Client: How can a binder grip a surface where exposed hydrophobic side chains lie among charges and loop backbone that need polar partners? That is the problem at this site on a DUF551 domain-containing protein from Ruminococcus gnavus.

The target sequence is: MNVLEKILEEIKDHTIEFESFGMCDDYVSVGWIKEIIRSHMDDVADNNDGWIPVEEKLPEGKGWYQCTCSNKEIWNDDIVRDLYYYPEIKEFVDNIRYEANGLKDIEKYYWTKYVTAWQPLPEPYKEK

The starting minibinder, 88 residues long, is: SEMERRIRELQARLEEIRDAGGDPGEVEFLLENLENILANAREVEREPDPEEARERRERIRDAIDSQELEVEALEDAFERQQERERGQ

The predicted pose of the binder on its target:
Amino acid sequence: MNVLEKILEEIKDHTIEFESFGMCDDYVSVGWIKEIIRSHMDDVADNNDGWIPVEEKLPEGKGWYQCTCSNKEIWNDDIVRDLYYYPEIKEFVDNIRYEANGLKDIEKYYWTKYVTAWQPLPEPYKEK
Amino acid sequence: SEMERRIRELQARLEEIRDAGGDPGEVEFLLENLENILANAREVEREPDPEEARERRERIRDAIDSQELEVEALEDAFERQQERERGQ
Repeated sequence: MNVLEKILEEIKDHTIEFESFGMCDDYVSVGWIKEIIRSHMDDVADNNDGWIPVEEKLPEGKGWYQCTCSNKEIWNDDIVRDLYYYPEIKEFVDNIRYEANGLKDIEKYYWTKYVTAWQPLPEPYKEK
Repeated sequence: SEMERRIRELQARLEEIRDAGGDPGEVEFLLENLENILANAREVEREPDPEEARERRERIRDAIDSQELEVEALEDAFERQQERERGQ
């Protein structure tokens, strides 16, 4: 059960059902909602769902990945960029720029030194 | 300082690309990166621990080196774009 499902279950546990003239209303105090959310905030704040630190593992396949990039001397906050991963050399590459400059001198386009975490690209949006 | 001089030269090179019609989004990204590095280069002068200051200056120099490569890549791409336009 994920954190959101736990929160919903606890809200249900503190909900009072009220019936009047064939209508059923559920009531829960705002104070209880706030306490339930606060009690799970460490789990939510620590949830890096989907991100894989590079020190845990590198991507298994060649392709594009979303990458968290960090350098405190260059960026005040970490940034996210799509980078291309080459497993044979274990490098994340700015492949758009590499291709724009004729696929020469690939080492000029290494971004691996900035990458702290990666994840697969999301699936395209699908209409429901 | 030498680091500040290098940063200013890179900024000037980027401004030349912008003035000549280069990609404004990439230019602004690199200019902002360089402004942040410049601020950090000035901040390290106030670090009282000499070993910490030395280590941070090394990281700042590495950051400048990295941004110089990005500027060179953008210049190469812009020159290639101009060649295509003249050959058309």

Consultant: It must cover the greasy patches while replacing the hydrogen bonds that polar groups lose to water. This binder faces the site with helices 2 and 3. Every structure and outcome here is a computed prediction, with nothing measured. Each mutant is compared with the working design, the best so far.

Client: What does N36L do in helix 2?

Consultant: It is predicted to be severely damaging. Binder Asn36 hydrogen-bonds to the backbone of target Ile74, which leucine's side chain cannot do. That loss may explain why the mutant has no reliable placement.

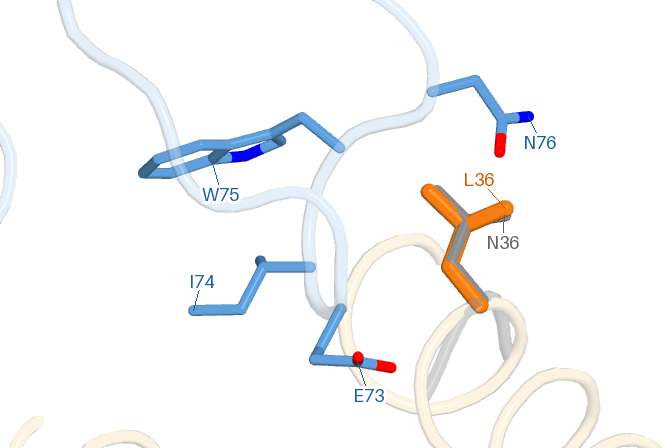
N36L overlaid on the earlier pose near target Glu73, Ile74, Trp75 and Asn76, with the old side chain gray, the new orange and target residues blue. These views use one predicted model apiece and draw its polar contacts as dashes; a bond that most other predictions lack is treated as absent in the text.

Client: And R59Q, in helix 3?

Consultant: It is predicted to be tolerated, but is not kept. Glutamine gives up a salt bridge to target Glu73, while binder Glu26 gains one to target Arg81, perhaps compensating.

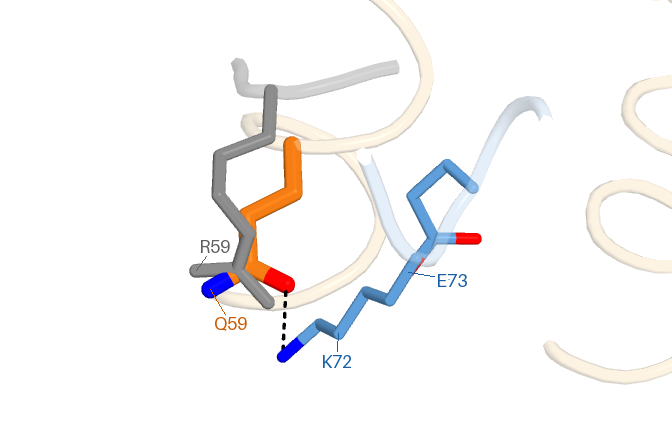
R59Q beside target Lys72 and Glu73.

Client: What about M3L in helix 1 with L69N in helix 3?

Consultant: The predicted effect is neutral, and the working design stands. Neither position holds a lasting contact with the target, before or after.

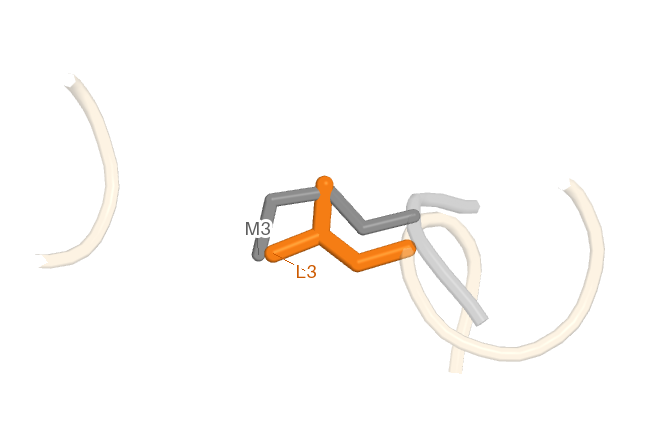
M3L, with no target residue close enough to draw.

Client: How do Q67N and A77S fare, both in helix 3?

Consultant: The modelled interface deteriorates sharply. Binder Gln67 rests against target Ile74, which the shorter asparagine hardly reaches. Binder Ser77 only grazes target Ala100, whose backbone loses its hydrogen bond from binder Arg80. Either mutation could be responsible.

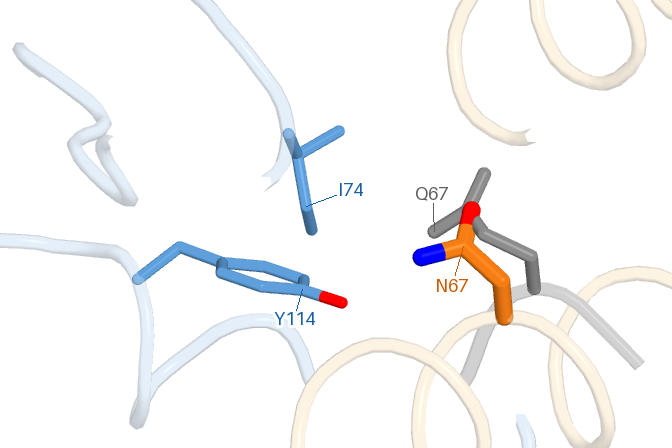
Q67N near target Ile74 and Tyr114.

Client: And R56E with R59W, along the same helix?

Consultant: The predicted effect is strongly negative. Both binder arginines form salt bridges with target Glu73. Now glutamate confronts it with a like charge and tryptophan scarcely meets it, so lost charge pairing is a likely cause.

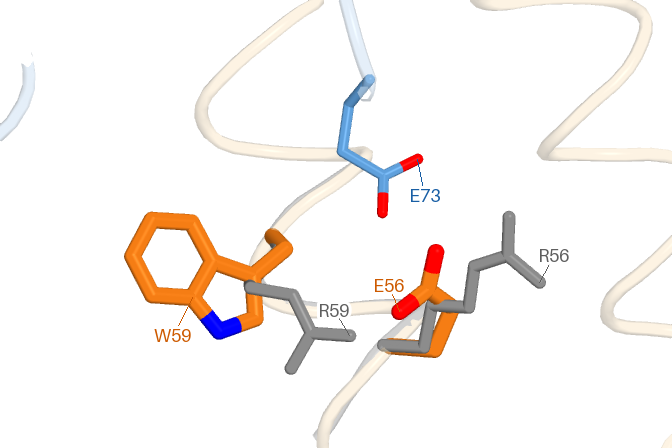
R56E and R59W around target Glu73, with the old binder overlaid on the new pose.

Client: What happens with E26L in helix 2?

Consultant: The modelled interface holds about level, so the mutation is left behind. Leucine keeps the packing against target Arg97 but loses the salt bridge, which binder Glu70 supplies instead.

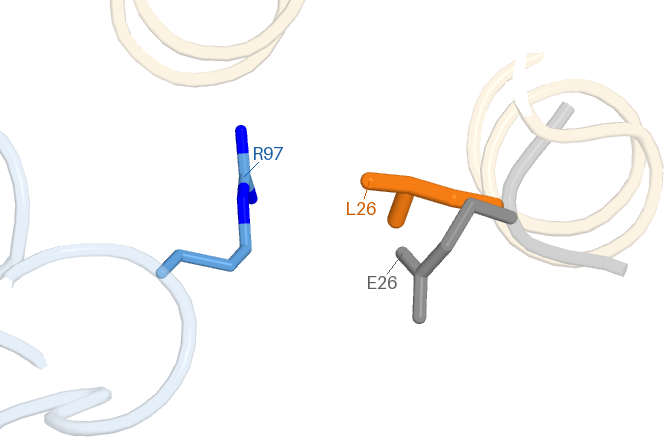
E26L beside target Arg97.

Client: Suppose N40H in helix 2 comes with D76P in helix 3?

Consultant: That is predicted to be damaging. Binder Asn40's hydrogen bonds to target Glu73 give way to histidine's bond to the backbone of target Lys72, and the binder shifts. Proline loses a faint contact with target Asn101 and may also distort its helix.

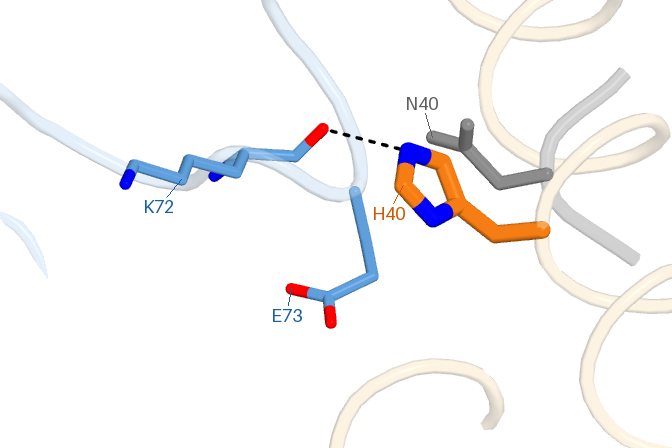
N40H near target Lys72 and Glu73.

Client: What does R61E do in helix 3?

Consultant: It is predicted to be advantageous and joins the working design. Neither side chain steadily touches the target, so direct contacts do not explain this. Elsewhere, binder Glu26 gains a salt bridge to target Arg81 while nearing the like-charged target Asp94. Target Ala100 gains packing from binder Ala77 but loses its hydrogen bond from binder Arg80.

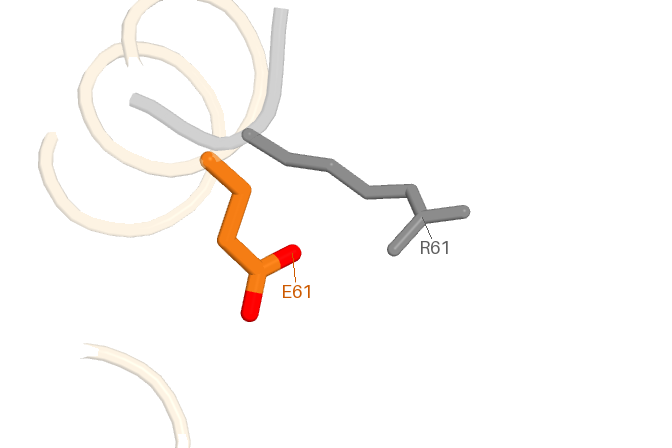
R61E, with no target residue within drawing range.

Client: And I60A with A77S, also in helix 3?

Consultant: The modelled interface deteriorates. Alanine loses most of binder Ile60's packing against target Glu73, which also loses bonds to binder Asn40 and Arg56. Serine adds contact with target Asn101, apparently too little to compensate, though the effects are not separated.

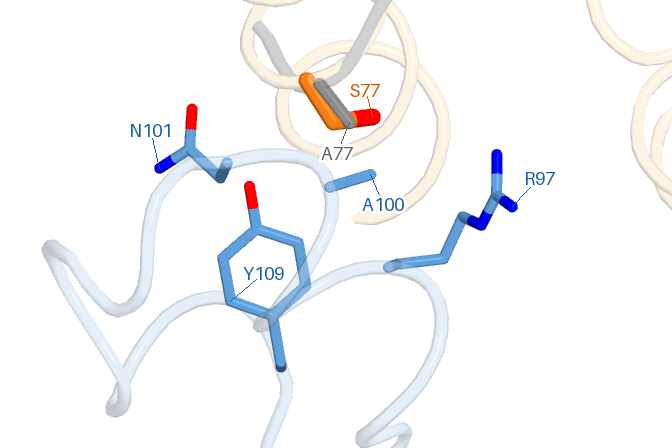
A77S among target Arg97, Ala100, Asn101 and Tyr109.

Client: What about D23E in a loop with S66P in helix 3?

Consultant: The pair is predicted to be very damaging. Binder Asp23's salt bridge to target Arg97 disappears. Proline, like serine, only brushes the target, but may bend the helix: nearby binder Gln67 and Glu70 lose hydrogen bonds to target Tyr114 and Trp111, respectively.

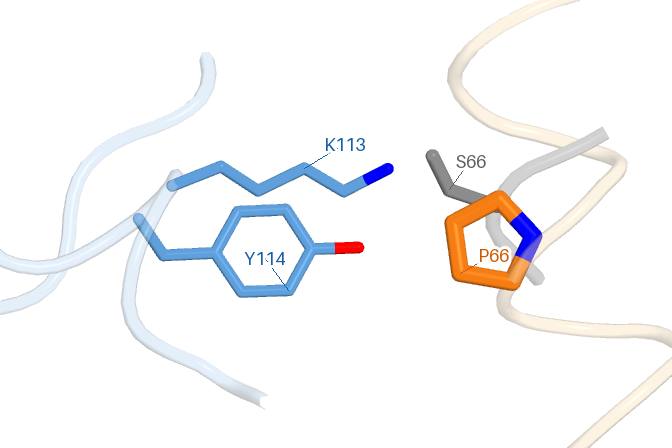
S66P beside target Lys113 and Tyr114.

Client: How does F29I fare in helix 2?

Consultant: Its predicted effect is negative. Binder Phe29 lies against target Trp75, Ile79 and Trp111, whereas isoleucine makes no lasting contact. Hydrophobicity alone seems insufficient without the ring's reach and broad face.

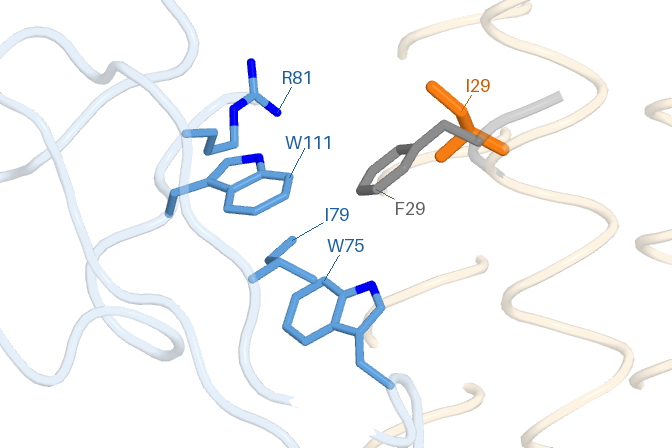
F29I near target Trp75, Ile79, Arg81 and Trp111.

Client: And N40I in helix 2 with A77V in helix 3?

Consultant: The modelled interface improves, and both enter the working design. Isoleucine trades hydrogen bonds to target Glu73 for packing. Where alanine meets only target Ala100, valine also reaches target Arg97, Asn101 and Tyr109. That fuller fit may drive the gain, but neither mutation appears alone.

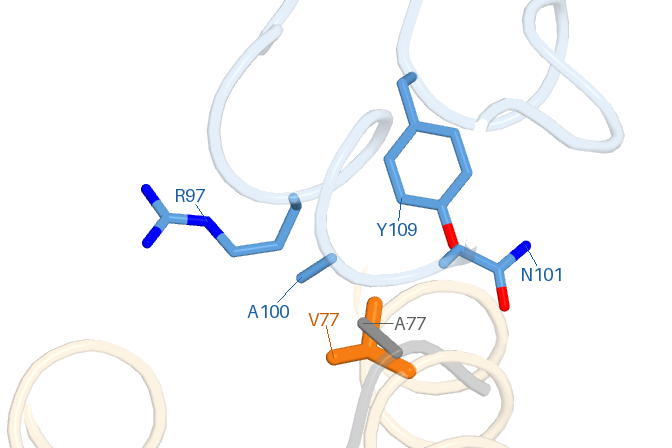
A77V among target Arg97, Ala100, Asn101 and Tyr109.

Client: What follows from R18Q in helix 1 with S66F in helix 3?

Consultant: The predicted effect is heavily negative. Binder position 18 stays out of contact. Phenylalanine, unlike serine, presses against target Ile74, Trp75, Trp111 and Tyr114, but binder Asn33 loses its packing on that Trp75 and binder Glu26 its bridge to target Arg81. The ring may displace established neighbours.

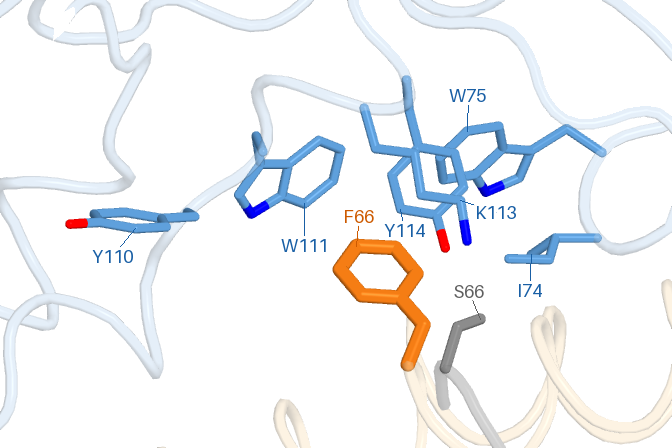
S66F near target Ile74, Trp75, Trp111 and Tyr114.

Client: And D23M in the loop with F29K in helix 2?

Consultant: The modelled interface deteriorates greatly. Methionine loses a marginal contact with target Arg97, and lysine abandons the ring's packing against target Trp75, Ile79 and Trp111. A charged tip probably suits that hydrophobic patch poorly.

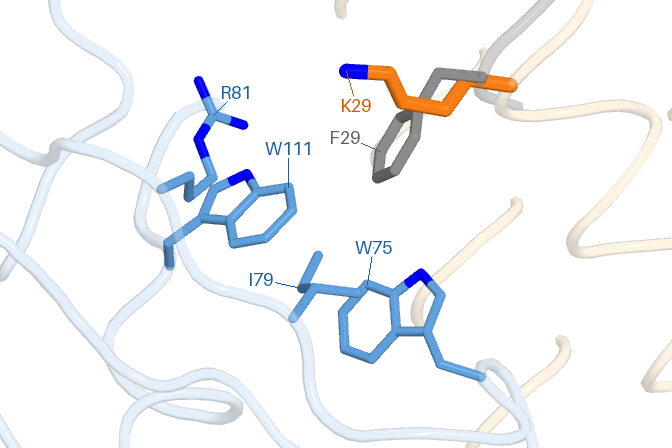
F29K near target Trp75, Ile79, Arg81 and Trp111.

Client: What does N33I do in helix 2?

Consultant: It is predicted to be highly damaging, with no dependable pose. Binder Asn33 nestles against target Ile74 and Trp75 and hydrogen-bonds to the latter. Isoleucine cannot make that bond, and its branching may fit badly.

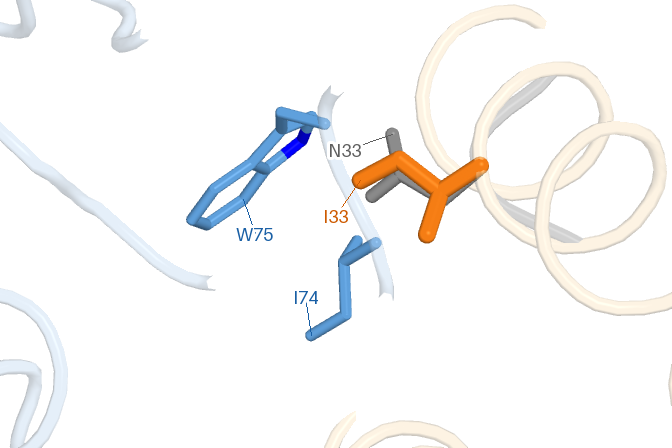
N33I overlaid on the earlier pose beside target Ile74 and Trp75.

Client: How about R59Q with V77L, both in helix 3?

Consultant: Their predicted effect is strongly negative. Glutamine still touches target Glu73 but loses the salt bridge, and leucine retains only target Ala100 of valine's partners. The earlier tolerance of R59Q points toward leucine's shape, although that background had more polar bonds to target Glu73.

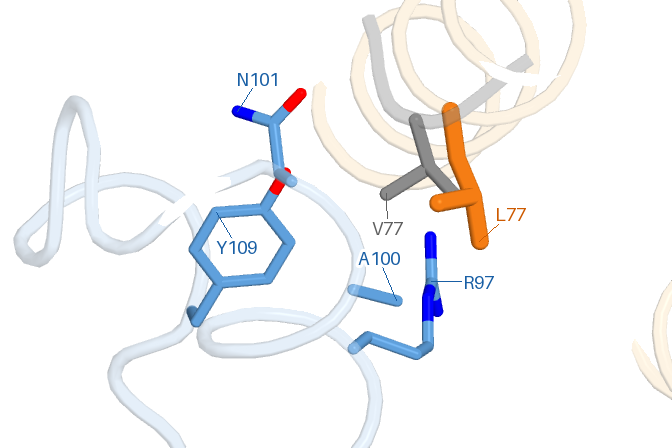
V77L among target Arg97, Ala100, Asn101 and Tyr109.

Client: And D23W in the loop with V77D in helix 3?

Consultant: The modelled interface deteriorates severely. Tryptophan reaches target Ala100 and aspartate forms a salt bridge with target Arg97, but valine's broad packing is gone. One charge pair may not repay that loss and the cost of stripping water from aspartate.

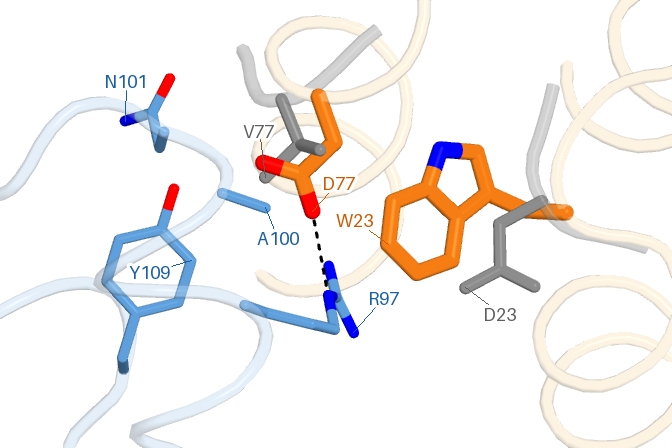
V77D and D23W near target Arg97, Ala100, Asn101 and Tyr109.

Client: What about I40N in helix 2 with D62E in helix 3?

Consultant: The predicted effect is positive, and both are kept. Restored binder Asn40 replaces packing with hydrogen bonds to the backbone and side chain of target Glu73, and binder Arg56 regains its salt bridge there. Binder position 62 has no lasting contact either way, so the rebuilt network is the likelier, though unproven, cause.

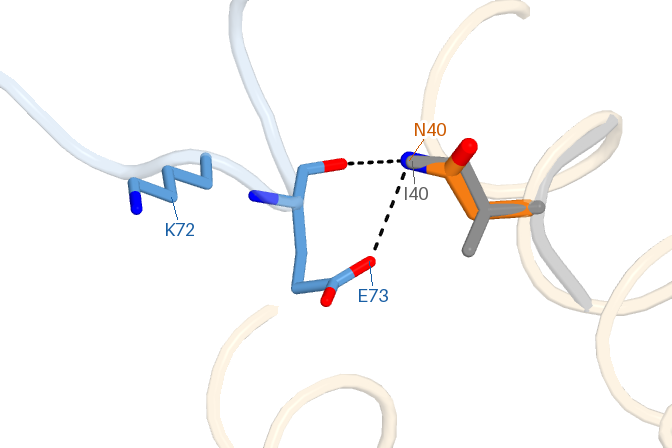
I40N beside target Lys72 and Glu73.

Client: Which design comes out best overall?

Consultant: This working design, carrying R61E, D62E and A77V. It is predicted to be far better than the start, with a confidently modelled interface.

Its sequence is: SEMERRIRELQARLEEIRDAGGDPGEVEFLLENLENILANAREVEREPDPEEARERRERIEEAIDSQELEVEALEDVFERQQERERGQ

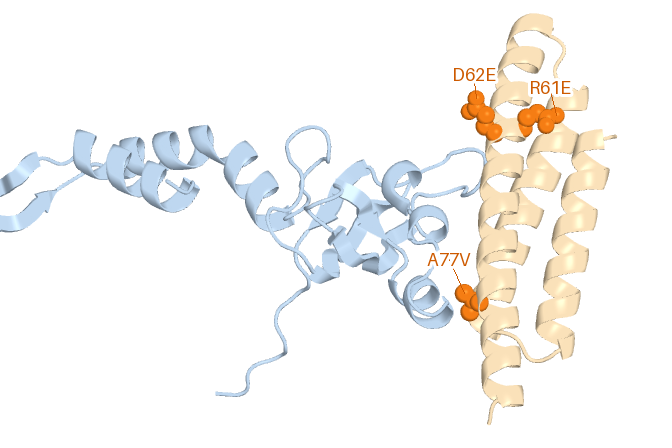
The final complex, with the target pale blue, the binder pale orange and the side chains changed by R61E, D62E and A77V as orange spheres.

Client: So what does this target want from a binder?

Consultant: The predictions favor small amides at binder positions 33 and 36, and probably 40, hydrogen-bonding to the target loop from Glu73 to Trp75. They favor an aromatic ring at binder position 29, against target Trp75, Ile79 and Trp111. Paired mutations suggest compact, hydrophobic valine at binder position 77, positive charge from binder Arg56 and Arg59 around target Glu73, and side chains long enough to pack at binder positions 60 and 67. Glutamate is favored at binder position 61 for unclear reasons, while binder position 26 accepts glutamate or leucine.

They disfavor hydrophobic replacements for binder Asn33 or Asn36 and loss of the binder's Phe29 ring. Less certainly, they argue against helical prolines, negative charge facing target Glu73, bulk at binder position 66, and leucine or aspartate at binder position 77.